Student: The target is a DUF309 domain-containing protein from Sorangium, with this sequence: MRSPDPELDAIVQSGLEAYSAGLFFEAHERWEVGWREERHPARKAFLQGLILVAAAMHKLTRMKSPSGAVRLLRKAHARLEGVPEGMGGLKVGLLSDDVLRAASAIERRAREGETERDASVLPRMELAGEGASSAPGGARPGA

The starting design is a 65-residue minibinder: PPSLLFFQLVGEDVPPADLSPELRRLRREYERARREFLRLARAAGRGDDATEQDFDDFLGELARR

Modelled complex:
């Protein structure tokens, strides 16, 4: 597999670092920088999908609004529809499915009066290129 | 600092009394930006055809300034 857009990949991974650390405002900021400069419709929609996921998790965890989080996750799913698989180095289909799973889980917990933080409902972002067999001689001499 | 796009995402559906002071300031700026966008769209003859994406792009342009 090739990485035809290393600049997009770098932006995605920068925000993913913050996202994985639970810093959802920062994740949104890092992805928004890329979104503002992006001209390609599919890449712009993809970045907006990521931004919406981060905003949803911020709504849930910092603003205590499960209904707002669910609404934003559903918008994120809509933006990710039609985005090519592998965009930004991510498994986009799996992310899209996990966004829906998270929205349903948050909705169910809100009906039960749950106030638990959202670690168990965090949409998972998996890298598409994590097959380790592709580079058996990739060990660096002394790096 | 938070952008108008961030306010659009997290603040638009929050009652004004529940917004932080920072988000409350952004609400006023956001409402002004929305009115200006709609005015410009009407002046260009696209008032009825203006889309959510057109407004998002407008907010992105404001952030670049």
């Amino acid at each position: 597999m090739r990485s035809p857009d290393p600049e997009l990949d770098a932006i995605v991974q920068s925000g993913l670092e913050a996202y994985s650390a639970g810093l959802f405002f920062e994740a949104h900021e890092r992805w928004e920088v890329g979104w503002r400069e992006e001209r390609h419709p599919a890449r712009k929609a993809f970045l907006q999908g990521l931004i919406l996921v981060a905003a949803a998790m911020h709504k849930l965890t910092r603003m205590k609004s499960p209904s707002g989080a669910v609404r934003l996750l559903r918008k994120a799913h809509a933006r990710l529809e039609g985005v090519p698989e592998g965009m930004g180095g991510l498994k986009v289909g799996l992310l899209s499915d996990d966004v829906l799973r998270a929205a349903s889980a948050i909705e169910r917990r809100a009906r039960e009066g749950e106030t638990e933080r959202d670690a168990s409902v965090l949409p998972r972002m998996e890298l598409a290129g994590e097959g380790a067999s592709s580079a058996p001689g990739g060990a660096r001499p002394g790096a | 600092p938070p952008s108008l796009l961030f306010f659009q995402l997290v603040g638009e559906d929050v009652p004004p009394a529940d917004l932080s002071p920072e988000l409350r300031r952004l609400r006023r700026e956001y409402e002004r930006a929305r009115r200006e966008f709609l005015r410009l769209a009407r002046a260009a003859g696209r008032g009825d055809d203006a889309t959510e994406q057109d407004f998002d792009d407008f907010l992105g342009e404001l952030a670049r300034r």

Where do they meet?

Tutor: On a mostly helical surface of the target. The binder's first helix and its flanking loops lie along target residues including Phe25, His28, Trp35, Ala55 and Lys59, while its third helix reaches Arg36, Glu37, Gln48 and Lys75. All structures and binding outcomes here are computed, not measured.

Student: The first mutant combines F6Y and A63L. The binder's Phe6 rests against the target's Phe25, His28 and His58, and its Ala63 grazes Arg36. What happens?

Tutor: Predicted affinity falls sharply, and the binder cannot be placed reliably. The added hydroxyl or the bulkier leucine could be responsible, but the pair doesn't tell us which.

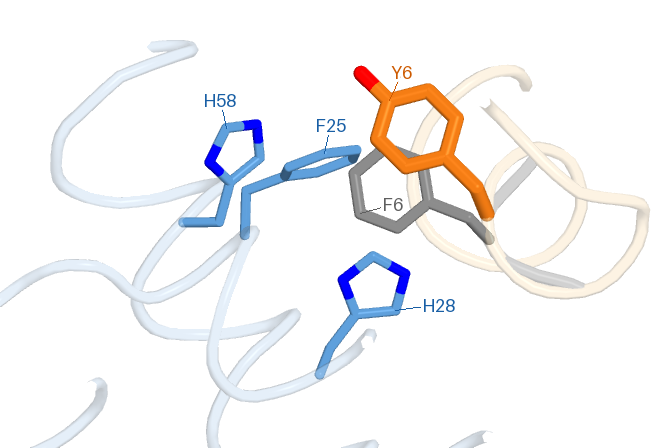
F6Y near the target's Phe25, His28 and His58, with the old side chain gray, the new one orange and target residues blue. In every panel, a dashed line is a polar contact in that particular model; a bond that most other predictions lack is treated as absent in the text.

Student: What about G60E? The binder's Gly60, in the third helix, just brushes the target's Trp35 and Arg36.

Tutor: This mutant is expected to be a much weaker binder, with no dependable pose. Glycine may let the helix approach closely, leaving little room for glutamate.

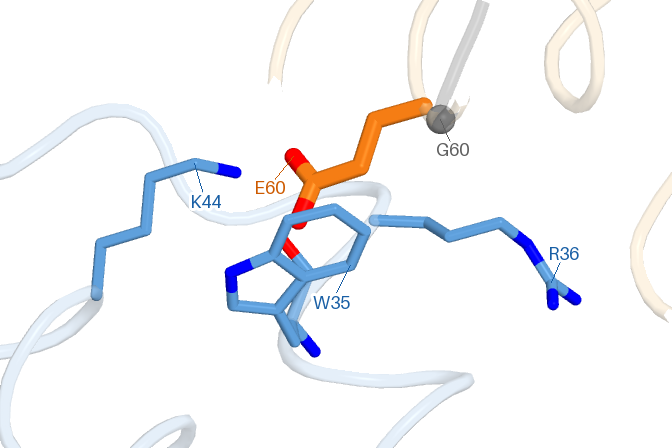
G60E laid onto the parent's pose, with the target's Trp35, Arg36 and Lys44.

Student: The binder's loop residue Asp13 forms salt bridges with the target's Lys59 and Arg71. How does D13V fare?

Tutor: It is predicted to weaken binding greatly, and no clear arrangement emerges. Valine has no charge to offer those basic residues, which probably contributes.

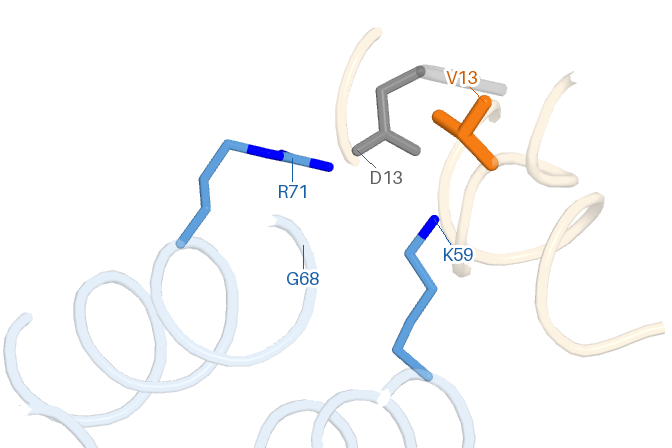
D13V laid onto the parent's pose, with the target's Lys59, Gly68 and Arg71.

Student: And D13E, with a longer acid facing the same lysine and arginine?

Tutor: Predicted affinity drops steeply, and the pose is uncertain. Charge alone seems insufficient, so aspartate's shorter reach or its effect on the loop's shape may matter.

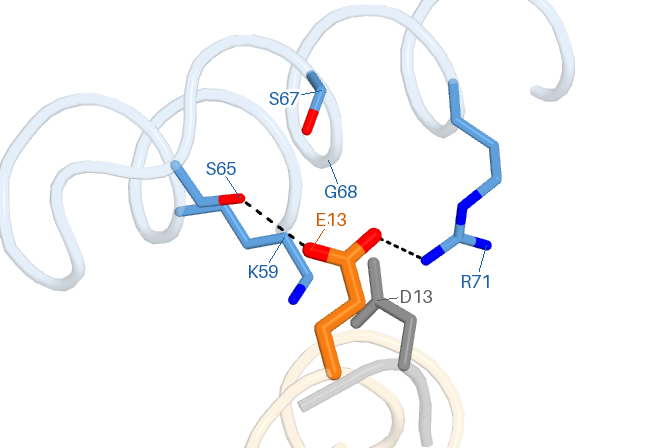
D13E with the target's Lys59, Ser65, Ser67, Gly68 and Arg71.

Student: What does F6H do to the binder ring that meets the target's Phe25, His28 and His58?

Tutor: The mutant is expected to bind far more weakly and has no trustworthy placement. Histidine is smaller and more polar, so it likely covers this aromatic patch poorly.

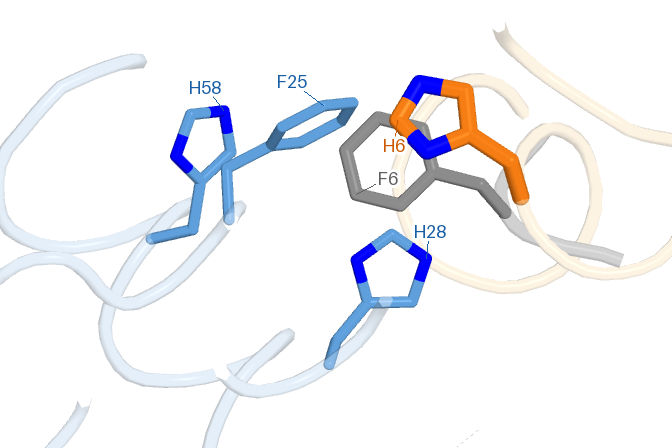
F6H with the target's Phe25, His28 and His58.

Student: Suppose F6N and D13K come together, replacing both that ring and the aspartate paired with the target's Lys59 and Arg71?

Tutor: Together they are predicted to weaken binding severely, leaving the complex unresolved. Asparagine gives up aromatic surface and lysine brings positive charge toward positive neighbors, so either could be costly.

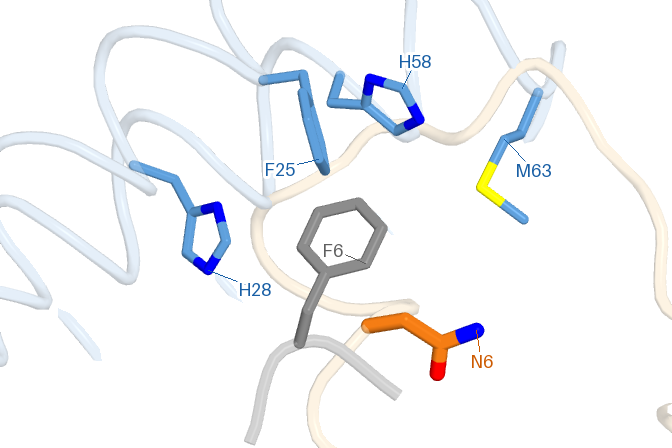
F6N laid onto the parent's pose, with the target's Phe25, His28, His58 and Met63.

Student: How about D13N with G60V? They alter that same salt-bridging aspartate and the glycine beside the target's Trp35 and Arg36.

Tutor: Predicted affinity falls a long way, again without a credible pose. Lost charge and crowding are both plausible, and they can't be separated here. The starting design is still the parent sequence.

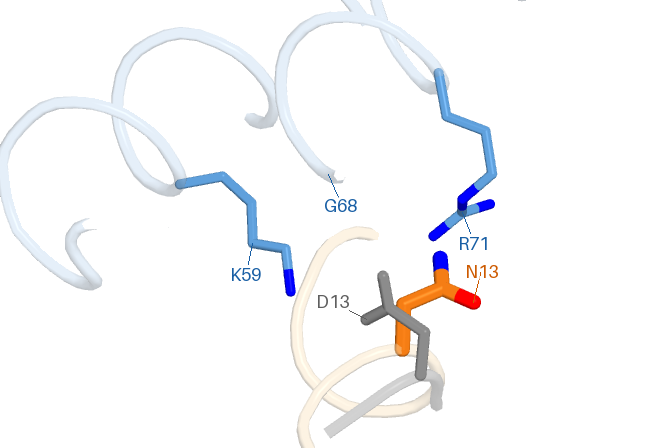
D13N laid onto the parent's pose, with the target's Lys59, Gly68 and Arg71.

Student: The binder's Leu5, in the first helix, leans on the target's Glu32 and Trp35. What comes of L5F?

Tutor: Predicted affinity rises, and this mutant becomes the parent sequence. Phe5 keeps Trp35 and trades Glu32 for Gln48 and Ile51. The binder's Leu9 also gains the target's Leu52 and Leu72, and its Gln53 hydrogen-bonds to Gln48. The broad ring probably fills this largely nonpolar spot better and helps seat the helix.

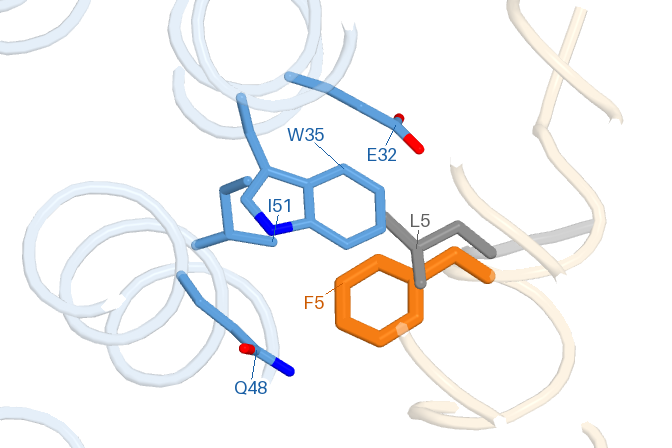
L5F with the target's Glu32, Trp35, Gln48 and Ile51.

Student: With Phe5 now against the target's Trp35, Gln48 and Ile51, what does F5I do?

Tutor: It is expected to make a far weaker binder, whose position is unclear. Isoleucine is hydrophobic too, but it is shorter and branches near the backbone, which suggests that shape matters here.

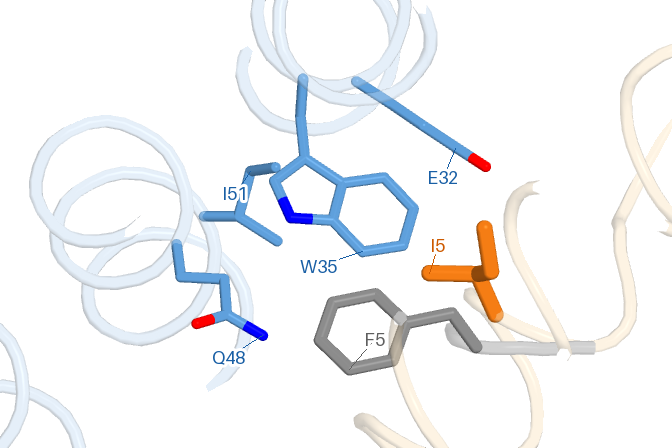
F5I with the target's Glu32, Trp35, Gln48 and Ile51.

Student: In this parent sequence, the binder's Asp13 bridges only to the target's Lys59. What about D13L?

Tutor: Predicted affinity falls heavily, and no pose is convincing. Leucine cannot pair with lysine and, like the other replacements, may not suit the loop's geometry.

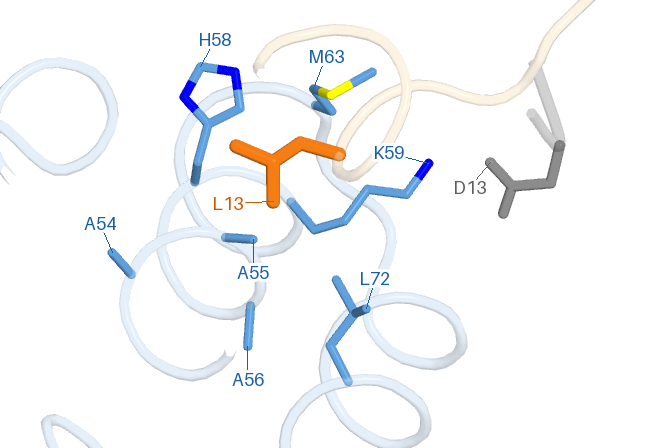
D13L laid onto the parent's pose, with nearby target residues including His58, Lys59, Met63 and Leu72.

Student: The binder's Phe6 now touches the target's Phe25, His28, Ala55 and His58. How does F6W turn out?

Tutor: It is predicted to strengthen binding greatly, and it joins L5F in the parent sequence. Trp6 has the same partners, so their identity doesn't explain the gain. Its larger ring system may simply cover them more fully.

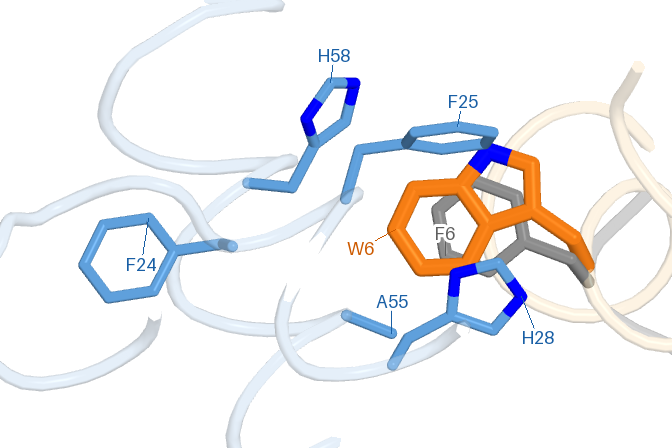
F6W with the target's Phe24, Phe25, His28, Ala55 and His58.

Student: And L9Q? The binder's Leu9, in the first helix, sits against the target's Leu52, Ala55 and Leu72.

Tutor: That mutant is expected to be a weaker binder. Gln9 keeps those neighbors and adds a hydrogen bond to the target's Lys75, and a few contacts form elsewhere. However, the binder's Asp56 loses its hydrogen bond to Gln48, and its Arg64 loses a salt bridge to Glu37. The new bond probably doesn't repay putting an amide among nonpolar side chains.

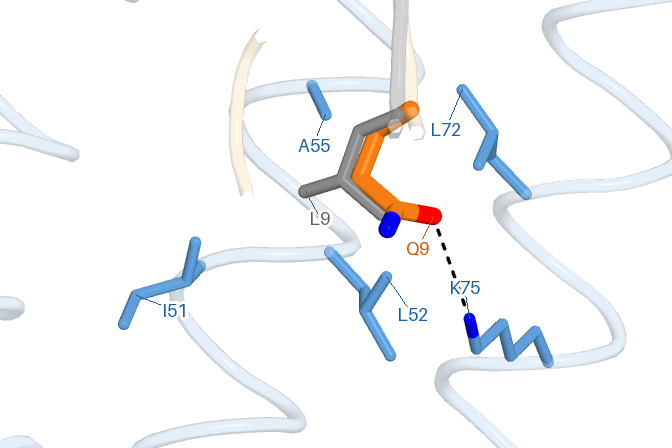
L9Q with the target's Ile51, Leu52, Ala55, Leu72 and Lys75.

Student: What if F5M replaces the binder ring lying on the target's Trp35, Gln48 and Ile51?

Tutor: Predicted affinity falls. Met5 holds Trp35 and Ile51 but touches Glu32 instead of Gln48, and the losses elsewhere include the contact between the binder's Leu9 and the target's Leu72. A flexible chain seems to brace the helix less well than a flat ring.

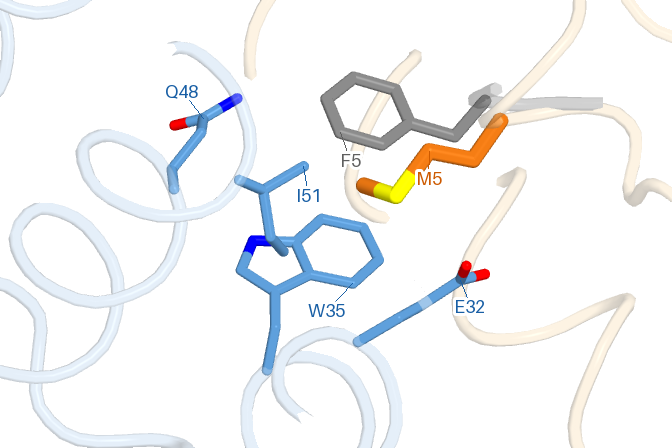
F5M with the target's Glu32, Trp35, Gln48 and Ile51.

Student: What about W6M, where the binder's tryptophan spans the target's Phe25, His28, Ala55 and His58?

Tutor: Binding is predicted to weaken drastically. Met6 retains only Phe25, and the binder shifts, with its Phe5 leaving the target's Trp35 for Phe25. A large aromatic at position 6 appears to hold the whole helix in register.

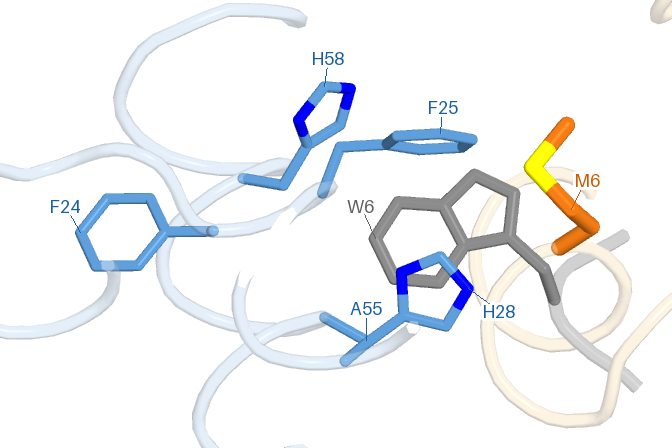
W6M with the target's Phe24, Phe25, His28, Ala55 and His58.

Student: The binder's loop residue Val14 makes only glancing contact with the target's Lys59 and Met63. What does V14F bring?

Tutor: A much weaker binder is expected. Phe14 settles against Met63, and the binder's Glu12 gains salt bridges to Lys59 and Arg71. But its Val10 loses the target's Ala55 and a backbone hydrogen bond to Lys59, and its Phe5 loses Gln48. Accommodating the ring may pull the first helix out of place.

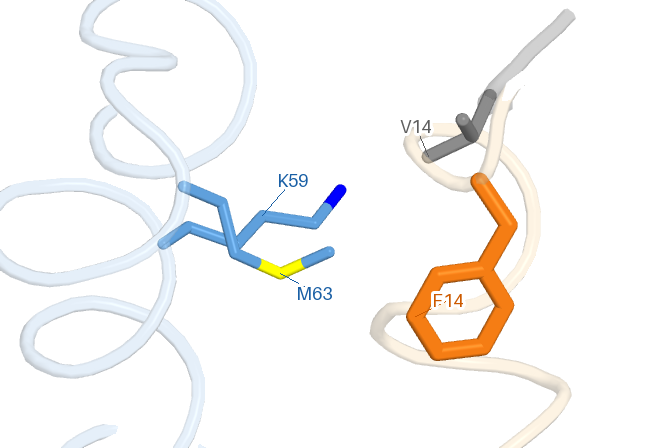
V14F with the target's Lys59 and Met63.

Student: The binder's Arg64, in the third helix, lies against the target's Arg36 and Glu37. It forms a salt bridge with Glu37 but is also near the positive Arg39. How does R64Y do?

Tutor: Predicted affinity falls, so the parent sequence stays as it is. Tyr64 only skims Arg36. The salt bridge and close fit were apparently worth more than relief from the like charge.

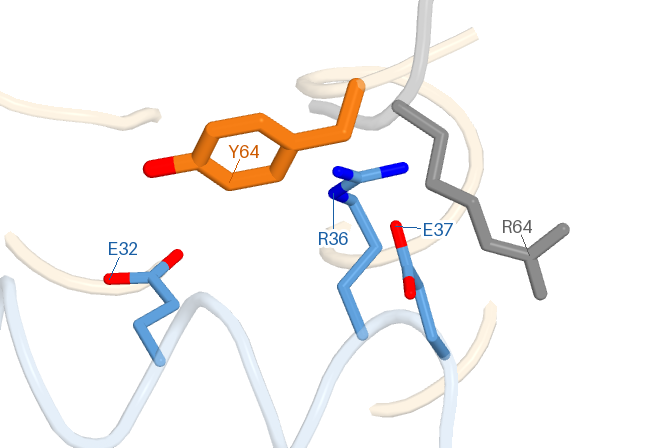
R64Y with the target's Glu32, Arg36 and Glu37.

Student: And P1Q with G11L? The binder's terminal Pro1 scarcely reaches the target's Glu29, and its Gly11, in the first helix, has no consistent partner.

Tutor: The pair is predicted to strengthen binding and is carried forward. Gln1 makes no lasting contact, Leu11 lightly touches the target's Met63, and the binder's Val10 loses its packing against Lys59. These contacts don't explain the gain. Leucine may steady the helix better than glycine, but neither mutation can be credited alone.

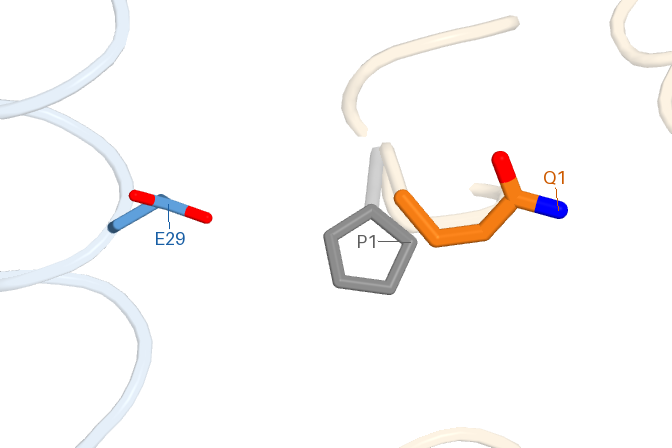
P1Q with the target's Glu29.

Student: Which design comes out best overall?

Tutor: The one carrying P1Q, L5F, F6W and G11L. It is expected to be a much stronger binder than the starting design, and its interface is predicted with confidence.

Its sequence is: QPSLFWFQLVLEDVPPADLSPELRRLRREYERARREFLRLARAAGRGDDATEQDFDDFLGELARR

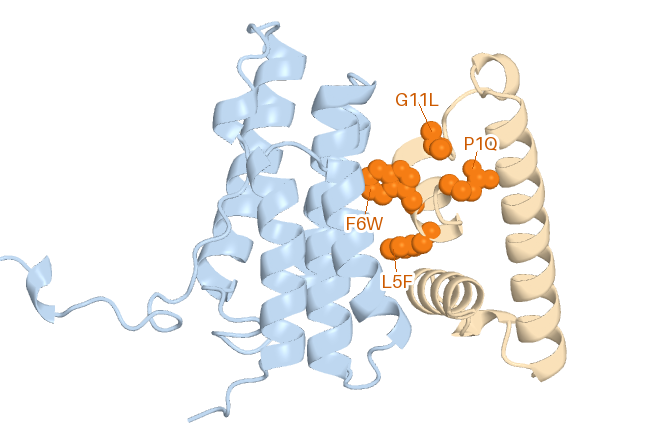
The final complex, with the target pale blue, the binder pale orange and side chains that differ from the start as orange spheres.

Student: So what does this target want from a binder?

Tutor: The predictions favor a first helix with an aromatic and nonpolar face. That means phenylalanine at binder position 5 against the target's Trp35, Gln48 and Ile51, tryptophan at 6 across Phe25, His28, Ala55 and His58, and leucine at 9 against Leu52, Ala55 and Leu72. The binder's Val10, never varied, extends that face to Met63.

Around this core, they favor aspartate at 13 for the target's Lys59, arginine at 64 for Glu37, and glycine at 60 beside Trp35 and Arg36. In the final model, the binder's Gln53, Asp56 and Glu61 add polar links to the target's Gln48, Arg79, Lys75 and Arg39, though none was tested by mutation.

They argue against aliphatic side chains at 5, smaller or more polar ones at 6, glutamine at 9, a bulky ring at 14, added bulk at 60 and replacing Asp13, even with glutamate. A new hydrogen bond or salt bridge is not expected to help if the existing fit suffers for it.